The starting design is an antibody Fv directed at a Streptomyces protein containing a phage integrase central domain. Structures and binding changes alike come from computation here, and none has been measured.

Target sequence: MKTFARKVDAEAERTKMESRLNDGSYRDPAAARVKFAEVAESWLAAQLRLKRSTRSRYRGVLDVHVIPKWGTTPLDRIHFEDIAEWLADLLSSEATGGRKLSPRSVRKAYVVLSRVLGYAVKARRLAANPAVGVPCRR

Starting design: VH: QVQLVQSGAEVKKPGASVKVSCKAFGYTFDEHIMHWVRQAPGQGLEWVGWIYPDDGETRYAQKFQGRVTMTRDTSISTAYMELSRLRSDDTAVYYCARQNHTLARALDSWGQGTMVTVSS VL: DIQMTQSPSSVSASVGDRVTIACQASQHINYNLNWYQQRPGKAPQLLIYAADSLLSGVPSRFSGSGSGTDFTLTINSLQPEDFATYYCQQNYGSSFTFGGGTKLEIK

A model of the two together, with the target as the first chain:
């Protein structure tokens, strides 16, 4: 029929099907409800070539800095401006129970967040990486 | 199988320090944050802090900042909590508990608890 | 720190009853809420993580719900082994906070 036929046309196009979401993020609510922590675990597990020490450092950045903020957040609710605000918060002493991070540690948290979200894009769970271009002070 | 085995009961006087140990079995010790939680007799659970054994990073509840020190020895898979300048209201059972990254950072394995009694 | 208010502080119920226990956070914590059971003289045991995910091996009569600031643990058809103290615990951010506990007693 006409409706689904439009989806198989050459626009399959950009969409390549992953954009088969006629109703955007809602039309695939399971994909849109996927929480950051689940994708982060998949991303880290996919790093088969990492040395154990490097996996342990990524595990630490995830568990100490990234997942505490983003772990239960659905991927489609992670926005550029929220990431920018979060990075600024990490540089301050405002976080409950925590102390402000060095700029280097904040950059590690940003890099890991961005890599997990990039992996989500490659896995077609997210249309674009919201971390791209977020200012991150050295 | 994951198991956390804690050091034995301690009796201390006010002003002293206590160091409780927690030896981990059955998982990669370096890769999981270890928490300490205490419970005074007849009272609820109170979070004390955590240590990440890989690099020794810590966070302490504000109430304990300046009195608690958490350390570890990765060669023997053991975490330590030291509480200084003890007061009678530090009397409690002290638990270590493992954070499980596959269970949304919940505390999925607990030690048996160490009773610390502070009395004159 | 994020304050967790748990209610009621105690509840009396009979075997077979349905019990609900509430937990409220002082700020929005998404789904960063876990539930623990503690039997007298024992260490706590994890029941539910991420607000509504049942740990493998926990009976299906336990369920969790909620997000944001308001959360509920429900026990359907109480069994004798369910009489214990229940704690909620938030893990939003780097500090953890427990609720004050709810003691579930046999009526």
């Amino acid at each position: 029929m006409k409706t689904f036929a439009r989806k198989v046309d050459a626009e399959a196009e950009r969409t390549k099907m992953e954009s088969r979401l006629n109703d955007g993020s809602y039309r695939d609510p399971a994909a849109a409800r996927v929480k950051f922590a689940e994708v982060a675990e998949s991303w880290l597990a996919a790093q088969l070539r990492l040395k154990r020490s490097t996996r342990s450092r990524y595990r630490g950045v995830l568990d100490v800095h990234v997942i505490p903020k983003w772990g239960t957040t659905p991927l489609d609710r992670i926005h550029f401006e929220d990431i920018a605000e979060w990075l600024a918060d990490l540089l301050s002493s405002e976080a409950t129970g925590g102390r402000k991070l060095s700029p280097r540690s904040v950059r590690k948290a940003y890099v890991v967040l961005s890599r997990v979200l990039g992996y989500a894009v490659k896995a077609r769970r997210l249309a674009a990486n919201p971390a791209v271009g977020v200012p991150c002070r050295r | 199988q994951v198991q956390l085995v804690q050091s034995g009961a301690e009796v201390k006087k006010p002003g002293a320090s206590v160091k409780v140990s927690c030896k981990a079995f059955g998982y990669t010790f370096d890769e999981h944050i270890m928490h300490w939680v205490r419970q005074a007799p007849g009272q609820g659970l109170e979070w004390v802090g955590w240590i990440y054994p890989d690099d020794g990073e810590t966070r302490y509840a504000q109430k304990f900042q300046g009195r608690v020190t958490m350390t570890r020895d990765t060669s023997i898979s053991t975490a330590y909590m030291e509480l200084s300048r003890l007061r009678s209201d530090d009397t409690a059972v002290y638990y270590c508990a493992r954070q499980n990254h596959t269970l949304a950072r919940a505390l999925d394995s607990w030690g048996q608890g160490t009773m610390v009694t502070v009395s004159s | 720190d994020i304050q967790m208010t748990q209610s009621p502080s105690s509840v009396s119920a009979s075997v077979g009853d349905r019990v609900t226990i509430a937990c409220q956070a002082s700020q929005h914590i998404n789904y960063n809420l876990n539930w623990y059971q503690q039997r007298p003289g024992k260490a706590p045991q994890l029941l539910i993580y991420a607000a509504d995910s049942l740990l493998s091996g926990v009976p299906s009569r336990f369920s969790g719900s909620g997000s944001g600031t308001d959360f509920t643990l429900t026990i359907n058809s109480l069994q004798p082994e369910d009489f214990a103290t229940y704690y909620c615990q938030q893990n939003y951010g780097s500090s953890f906070t427990f609720g004050g506990g709810t003691k579930l007693e046999i009526k």

Residues are numbered sequentially along each chain, not by an antibody scheme. The heavy chain lies along a largely helical stretch of the target. Heavy D30 forms a salt bridge with target R52, heavy Y52 and D54 meet target S56, and heavy H101, I33 and W50 rest on target R59, D63 and V64, respectively. Heavy R105 covers target I67 and P68. The light chain takes over from there, with G93 and Y92 meeting target P68 and K69, and light Y31 and N32 meeting target T72. Each round is compared with the incumbent, the best design so far.

## Round 1: light S94K

Light S94K is predicted to be severely damaging. This CDR-L3 serine only grazes target V64 and P68, and with lysine the complex has no reliable pose. A long, charged side chain may not fit here, although such faint contacts do not establish the cause.

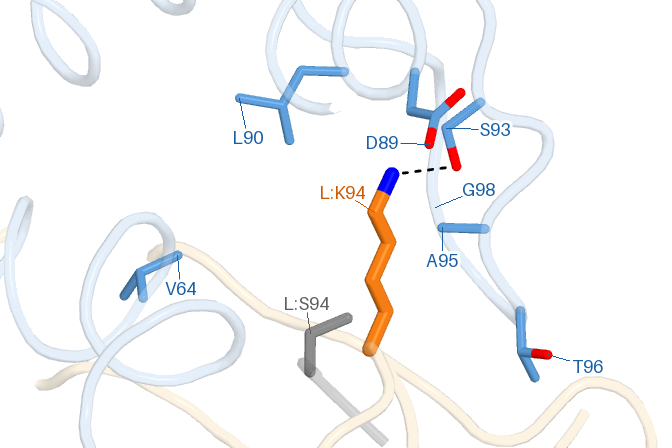
Light S94K is shown near target V64 and T96, with the old side chain gray, the new one orange and target residues blue. Each close-up shows one of several predicted models, with close polar atoms joined by dashes; a bond that most other predictions lack is treated as absent in the text.

## Round 2: heavy R59T

Heavy R59T is predicted to be tolerated, leaving binding essentially unchanged. The CDR-H2 arginine sits close to the like charge of target R99. Threonine just brushes that residue, and heavy T58 gains a backbone hydrogen bond to it. Any repulsion relieved seems to matter little, and the mutation is not kept.

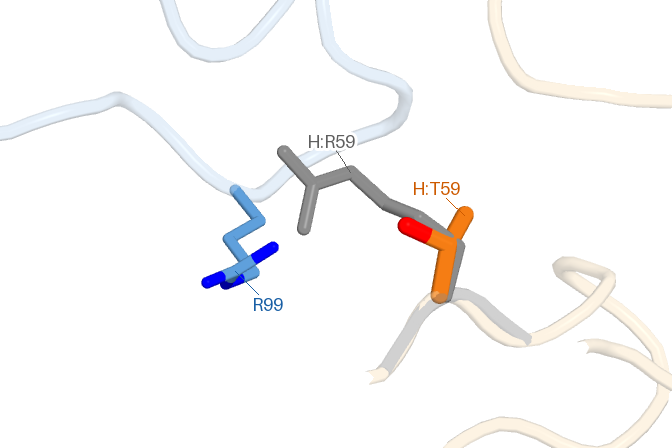
Heavy R59T is shown beside target R99, with the old binder laid onto the new pose.

## Round 3: light N32L

The prediction for light N32L is strongly damaging. In CDR-L1, the asparagine both lies against target T72 and hydrogen-bonds to it, whereas the leucine variant cannot be placed with confidence. Leucine is similar in size but has no amide, which suggests that the polar contact matters.

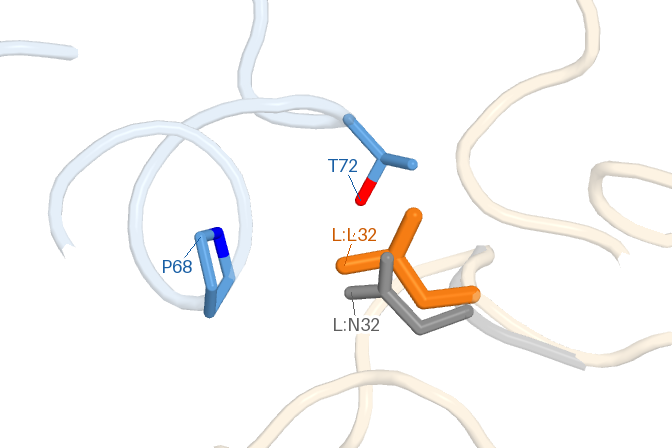
Light N32L is laid onto the earlier pose, near target P68 and T72.

## Round 4: heavy Y52N

Heavy Y52N is predicted to be damaging. The CDR-H2 tyrosine covers target G60 and hydrogen-bonds to the backbone of target S56 and G60. No dependable pose emerges with asparagine. Glycine leaves a helix surface open to a flat ring, and asparagine is probably too short to cover it.

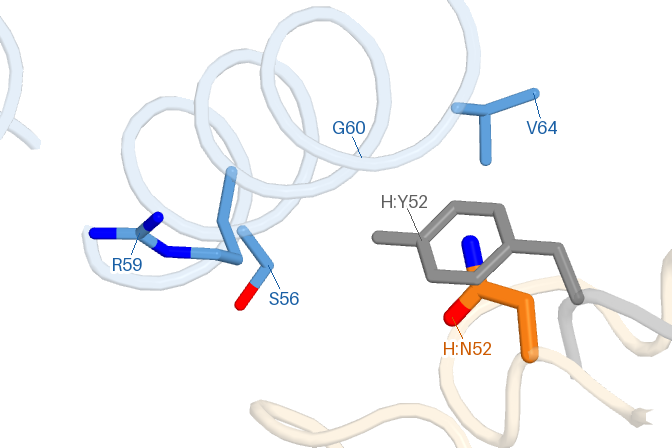
Heavy Y52N appears with target S56, R59, G60 and V64.

## Round 5: heavy H101D

With heavy H101D, the predicted effect is very damaging. The CDR-H3 histidine leans on target R59, and the aspartate variant has no convincing placement. An acid beside an arginine looks attractive, but target E41 and D63 are also nearby. Their repulsion, together with loss of the ring, may outweigh that attraction.

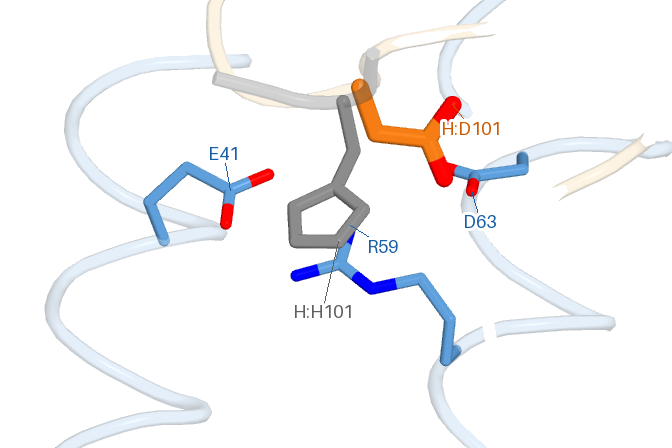
Heavy H101D is laid onto the earlier pose, among target E41, R59 and D63.

## Round 6: light S95T

Light S95T is predicted to be advantageous, and this variant replaces the starting design as the incumbent. Neither serine nor threonine makes a steady target contact, so the contacts do not explain the gain. The branched side chain might help shape CDR-L3.

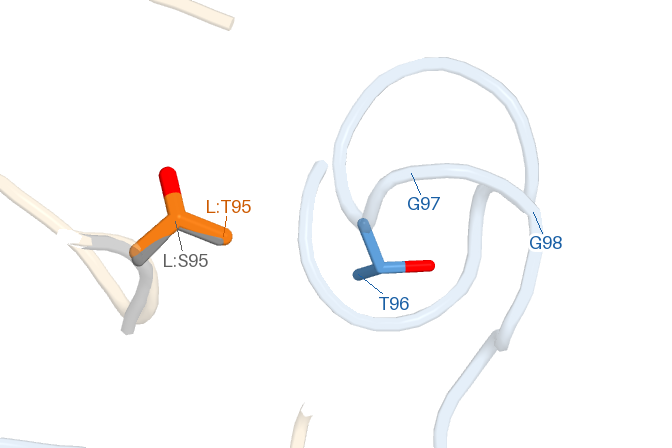
Light S95T is shown with target T96, G97 and G98.

## Round 7: light G93L

Light G93L is advantageous in the prediction and joins light S95T in the incumbent. The backbone-to-backbone hydrogen bond with target P68 survives, and leucine adds packing against target K69, plausibly along the lysine's hydrocarbon stalk. Elsewhere, heavy Y52 gains contact with target V64 and heavy H101 a hydrogen bond to target R59, so the whole Fv may sit more snugly.

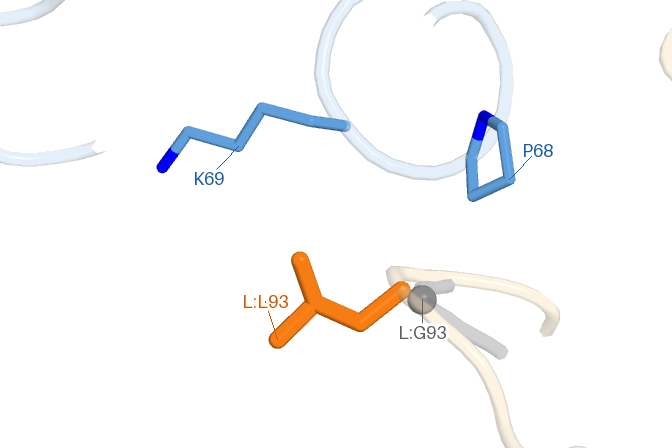
Light G93L appears beside target P68 and K69.

## Round 8: light Y31D

Light Y31D is predicted to be damaging. In the incumbent, the tyrosine rests on target K35 and T72, with a backbone hydrogen bond to the latter. Aspartate instead forms a salt bridge with target R6, in a different pose. The new charge pair apparently fails to repay the lost aromatic packing.

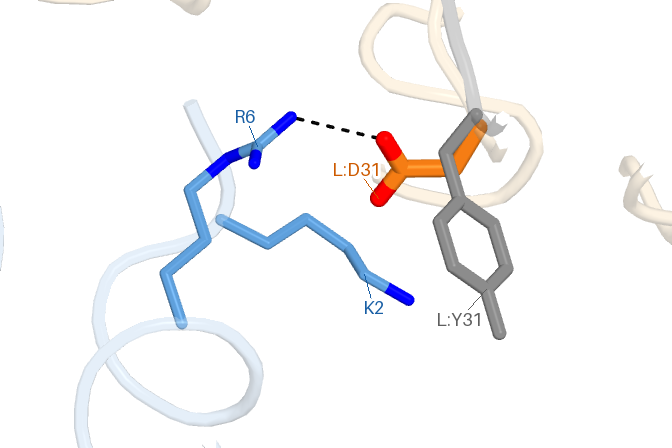
Light Y31D is shown with target K2 and R6, with the old binder laid onto the new pose.

## Round 9: light Y92D

For light Y92D, the predicted result is severely damaging. The tyrosine lies along target K69 and hydrogen-bonds to it, while aspartate merely skims target P68. Heavy H101 also loses its hydrogen bond to target R59. Despite its complementary charge, aspartate seems too short to engage the lysine.

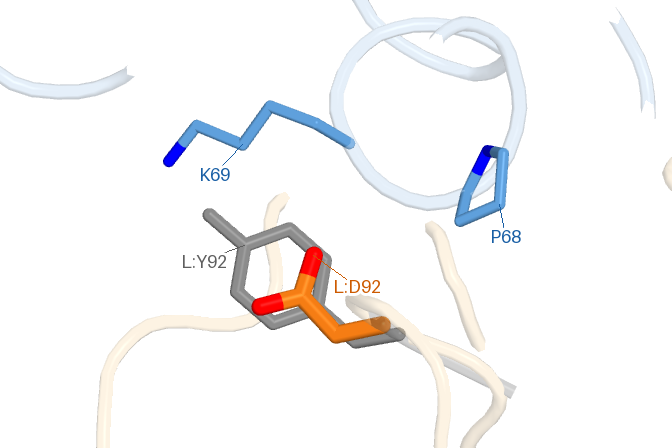
Light Y92D is shown near target P68 and K69.

## Round 10: light Y92W

Light Y92W is also predicted to be highly damaging. Tryptophan keeps the packing against target K69 but loses the hydrogen bond. The bonds from heavy H101 to target R59 and from light Y31 to target T72 disappear too. Together with round 9, this suggests that the position needs tyrosine's combination of ring size and hydroxyl.

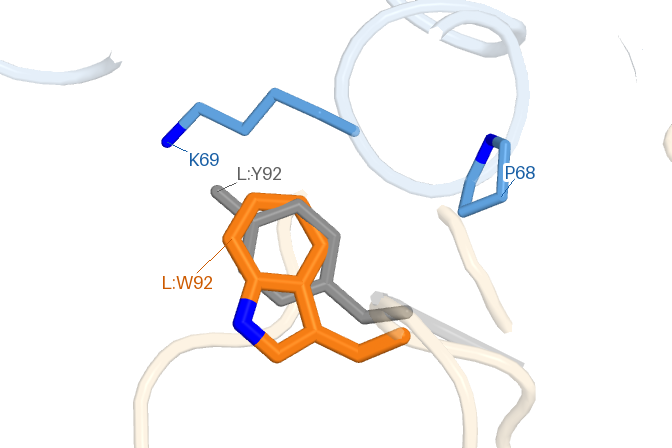
Light Y92W appears with target P68 and K69.

## Round 11: heavy E57Q

Heavy E57Q has a strongly damaging predicted effect. In the incumbent, this CDR-H2 glutamate forms a salt bridge with target R99, and with glutamine the pose becomes uncertain. Because the two side chains have nearly the same shape, the lost negative charge is the likely cause.

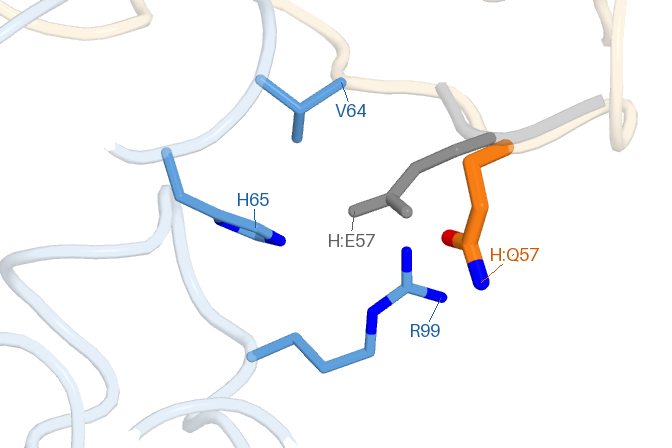
Heavy E57Q is laid onto the earlier pose, near target V64, H65 and R99.

## Round 12: light N32K

Light N32K is predicted to be very damaging. Asparagine's hydrogen bond and packing with target T72 give way to a complex that cannot be reliably positioned. Lysine can donate hydrogen bonds, but it is long and charged. Since leucine also fares badly, the site appears to favor a compact, neutral, polar group.

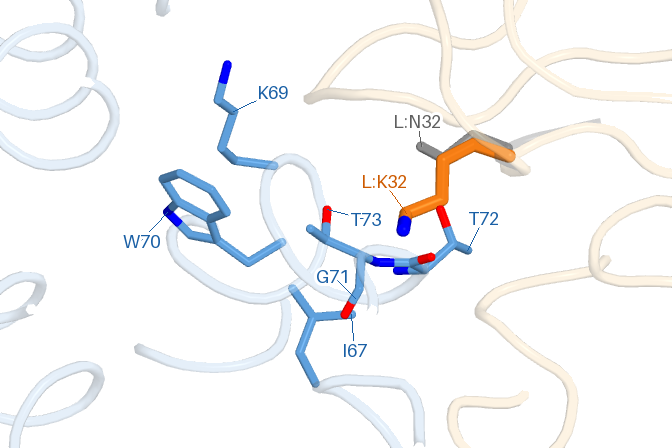
Light N32K is laid onto the earlier pose, near target G71, T72 and T73.

## Round 13: heavy Q99H

Heavy Q99H comes out as damaging in the prediction. The CDR-H3 glutamine hardly reaches target D63, whereas histidine presses against it. Heavy T102 gains contact with target E41, and light A50 with target K35 and T72. However, hydrogen bonds are lost between heavy D54 and target S56, light N30 and target T73, and light Y31 and target T72. The added packing may not cover their combined cost.

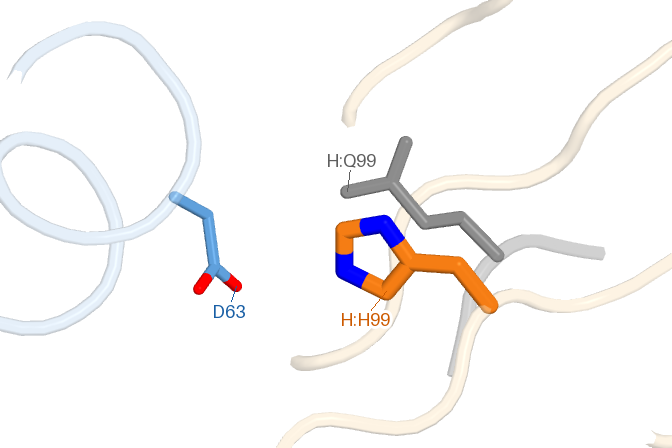
Heavy Q99H is shown beside target D63.

## Round 14: heavy Y52I

Heavy Y52I is predicted to be severely damaging. The incumbent's tyrosine spans target G60 and V64 and hydrogen-bonds to the glycine's backbone, while isoleucine yields no trustworthy pose. Neither polar asparagine nor nonpolar isoleucine substitutes, which points to the ring, its hydroxyl or both.

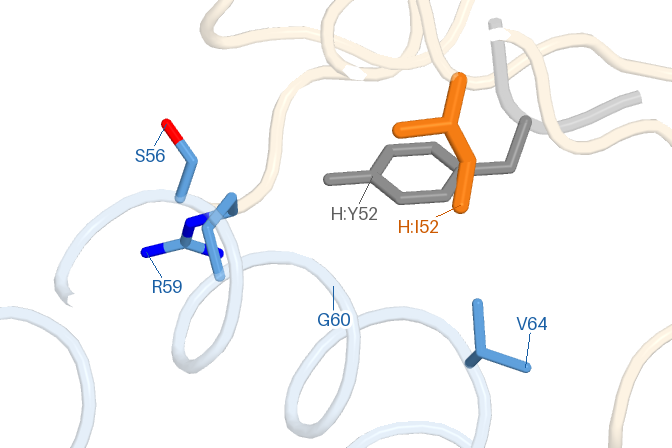
Heavy Y52I appears with target S56, R59, G60 and V64.

## Round 15: light L93N

The prediction for light L93N is highly damaging. Leucine packs against target K69 while its backbone bonds to target P68, and asparagine leaves the binding mode unresolved. Glycine supports a pose without that packing, so asparagine may bring a penalty of its own, perhaps from burying an unpaired amide.

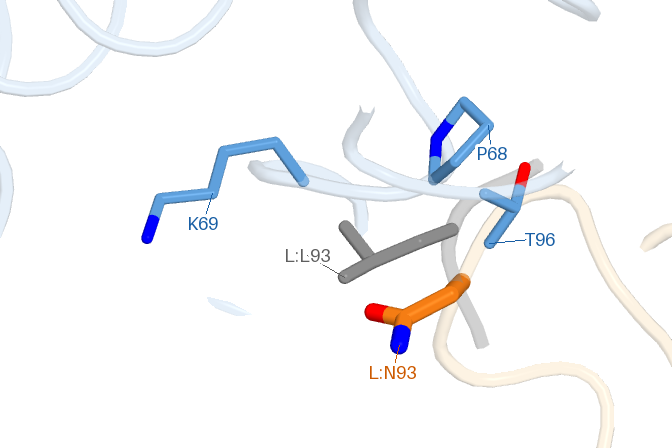
Light L93N is shown with target P68, K69 and T96.

## Round 16: heavy A104F

Heavy A104F is predicted to be strongly advantageous and enters the incumbent. The CDR-H3 alanine scarcely meets target T72, whereas phenylalanine spreads across target K35, A37, E38, G71 and T72. The ring probably fills space that a methyl group leaves empty between these two stretches of target. Heavy D54 loses its hydrogen bond to target S56, apparently an affordable cost.

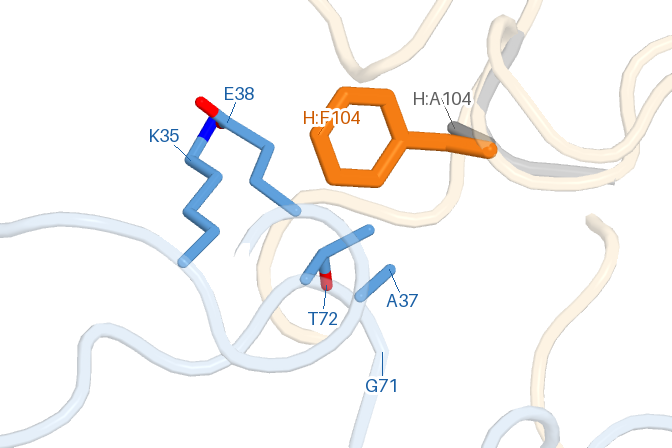
Heavy A104F appears among target K35, A37, E38, G71 and T72.

## The resulting design

The best design carries light S95T/G93L and heavy A104F. It is predicted to bind far better than the start, with a confidently modelled interface.

Final design: VH: QVQLVQSGAEVKKPGASVKVSCKAFGYTFDEHIMHWVRQAPGQGLEWVGWIYPDDGETRYAQKFQGRVTMTRDTSISTAYMELSRLRSDDTAVYYCARQNHTLFRALDSWGQGTMVTVSS VL: DIQMTQSPSSVSASVGDRVTIACQASQHINYNLNWYQQRPGKAPQLLIYAADSLLSGVPSRFSGSGSGTDFTLTINSLQPEDFATYYCQQNYLSTFTFGGGTKLEIK

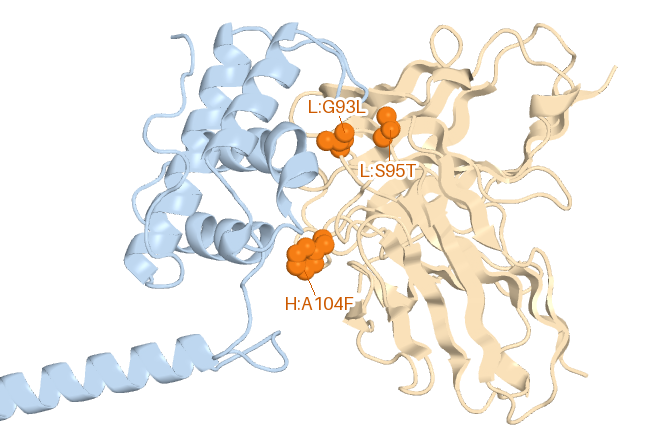
The whole final complex is shown with the target pale blue, the binder pale orange and side chains that differ from the start as orange spheres.

## What this target wants

The predictions favor a binder that covers target R59 through K69 and reaches the patch around target K35 and T72. On the heavy chain, they favor tyrosine at 52 over target G60 and V64, and a large nonpolar ring at 104. They also favor retaining the negative charge of heavy E57 near target R99, and heavy H101, which in the final model rests on target R59 and hydrogen-bonds to target D63. Heavy I33, W50 and R105 supply further packing, though no round tests them.

On the light chain, the preferred residues are an aromatic Y31 and a small, polar N32 at target T72, with a hydrogen-bonding Y92 and a nonpolar L93 at target K69. Serine is favored over lysine at light 94, where it finally bonds to the backbone of target T96. Threonine at light 95 helps for reasons the contacts leave open.

The predictions argue against replacing the contacting tyrosines, putting lysine or leucine at light 32, asparagine at light 93 or histidine at heavy 99. They also discourage trading a ring for aspartate merely because a positive target residue is close. The gains that contacts can explain come from giving very small residues a nonpolar side chain where the target has room for one.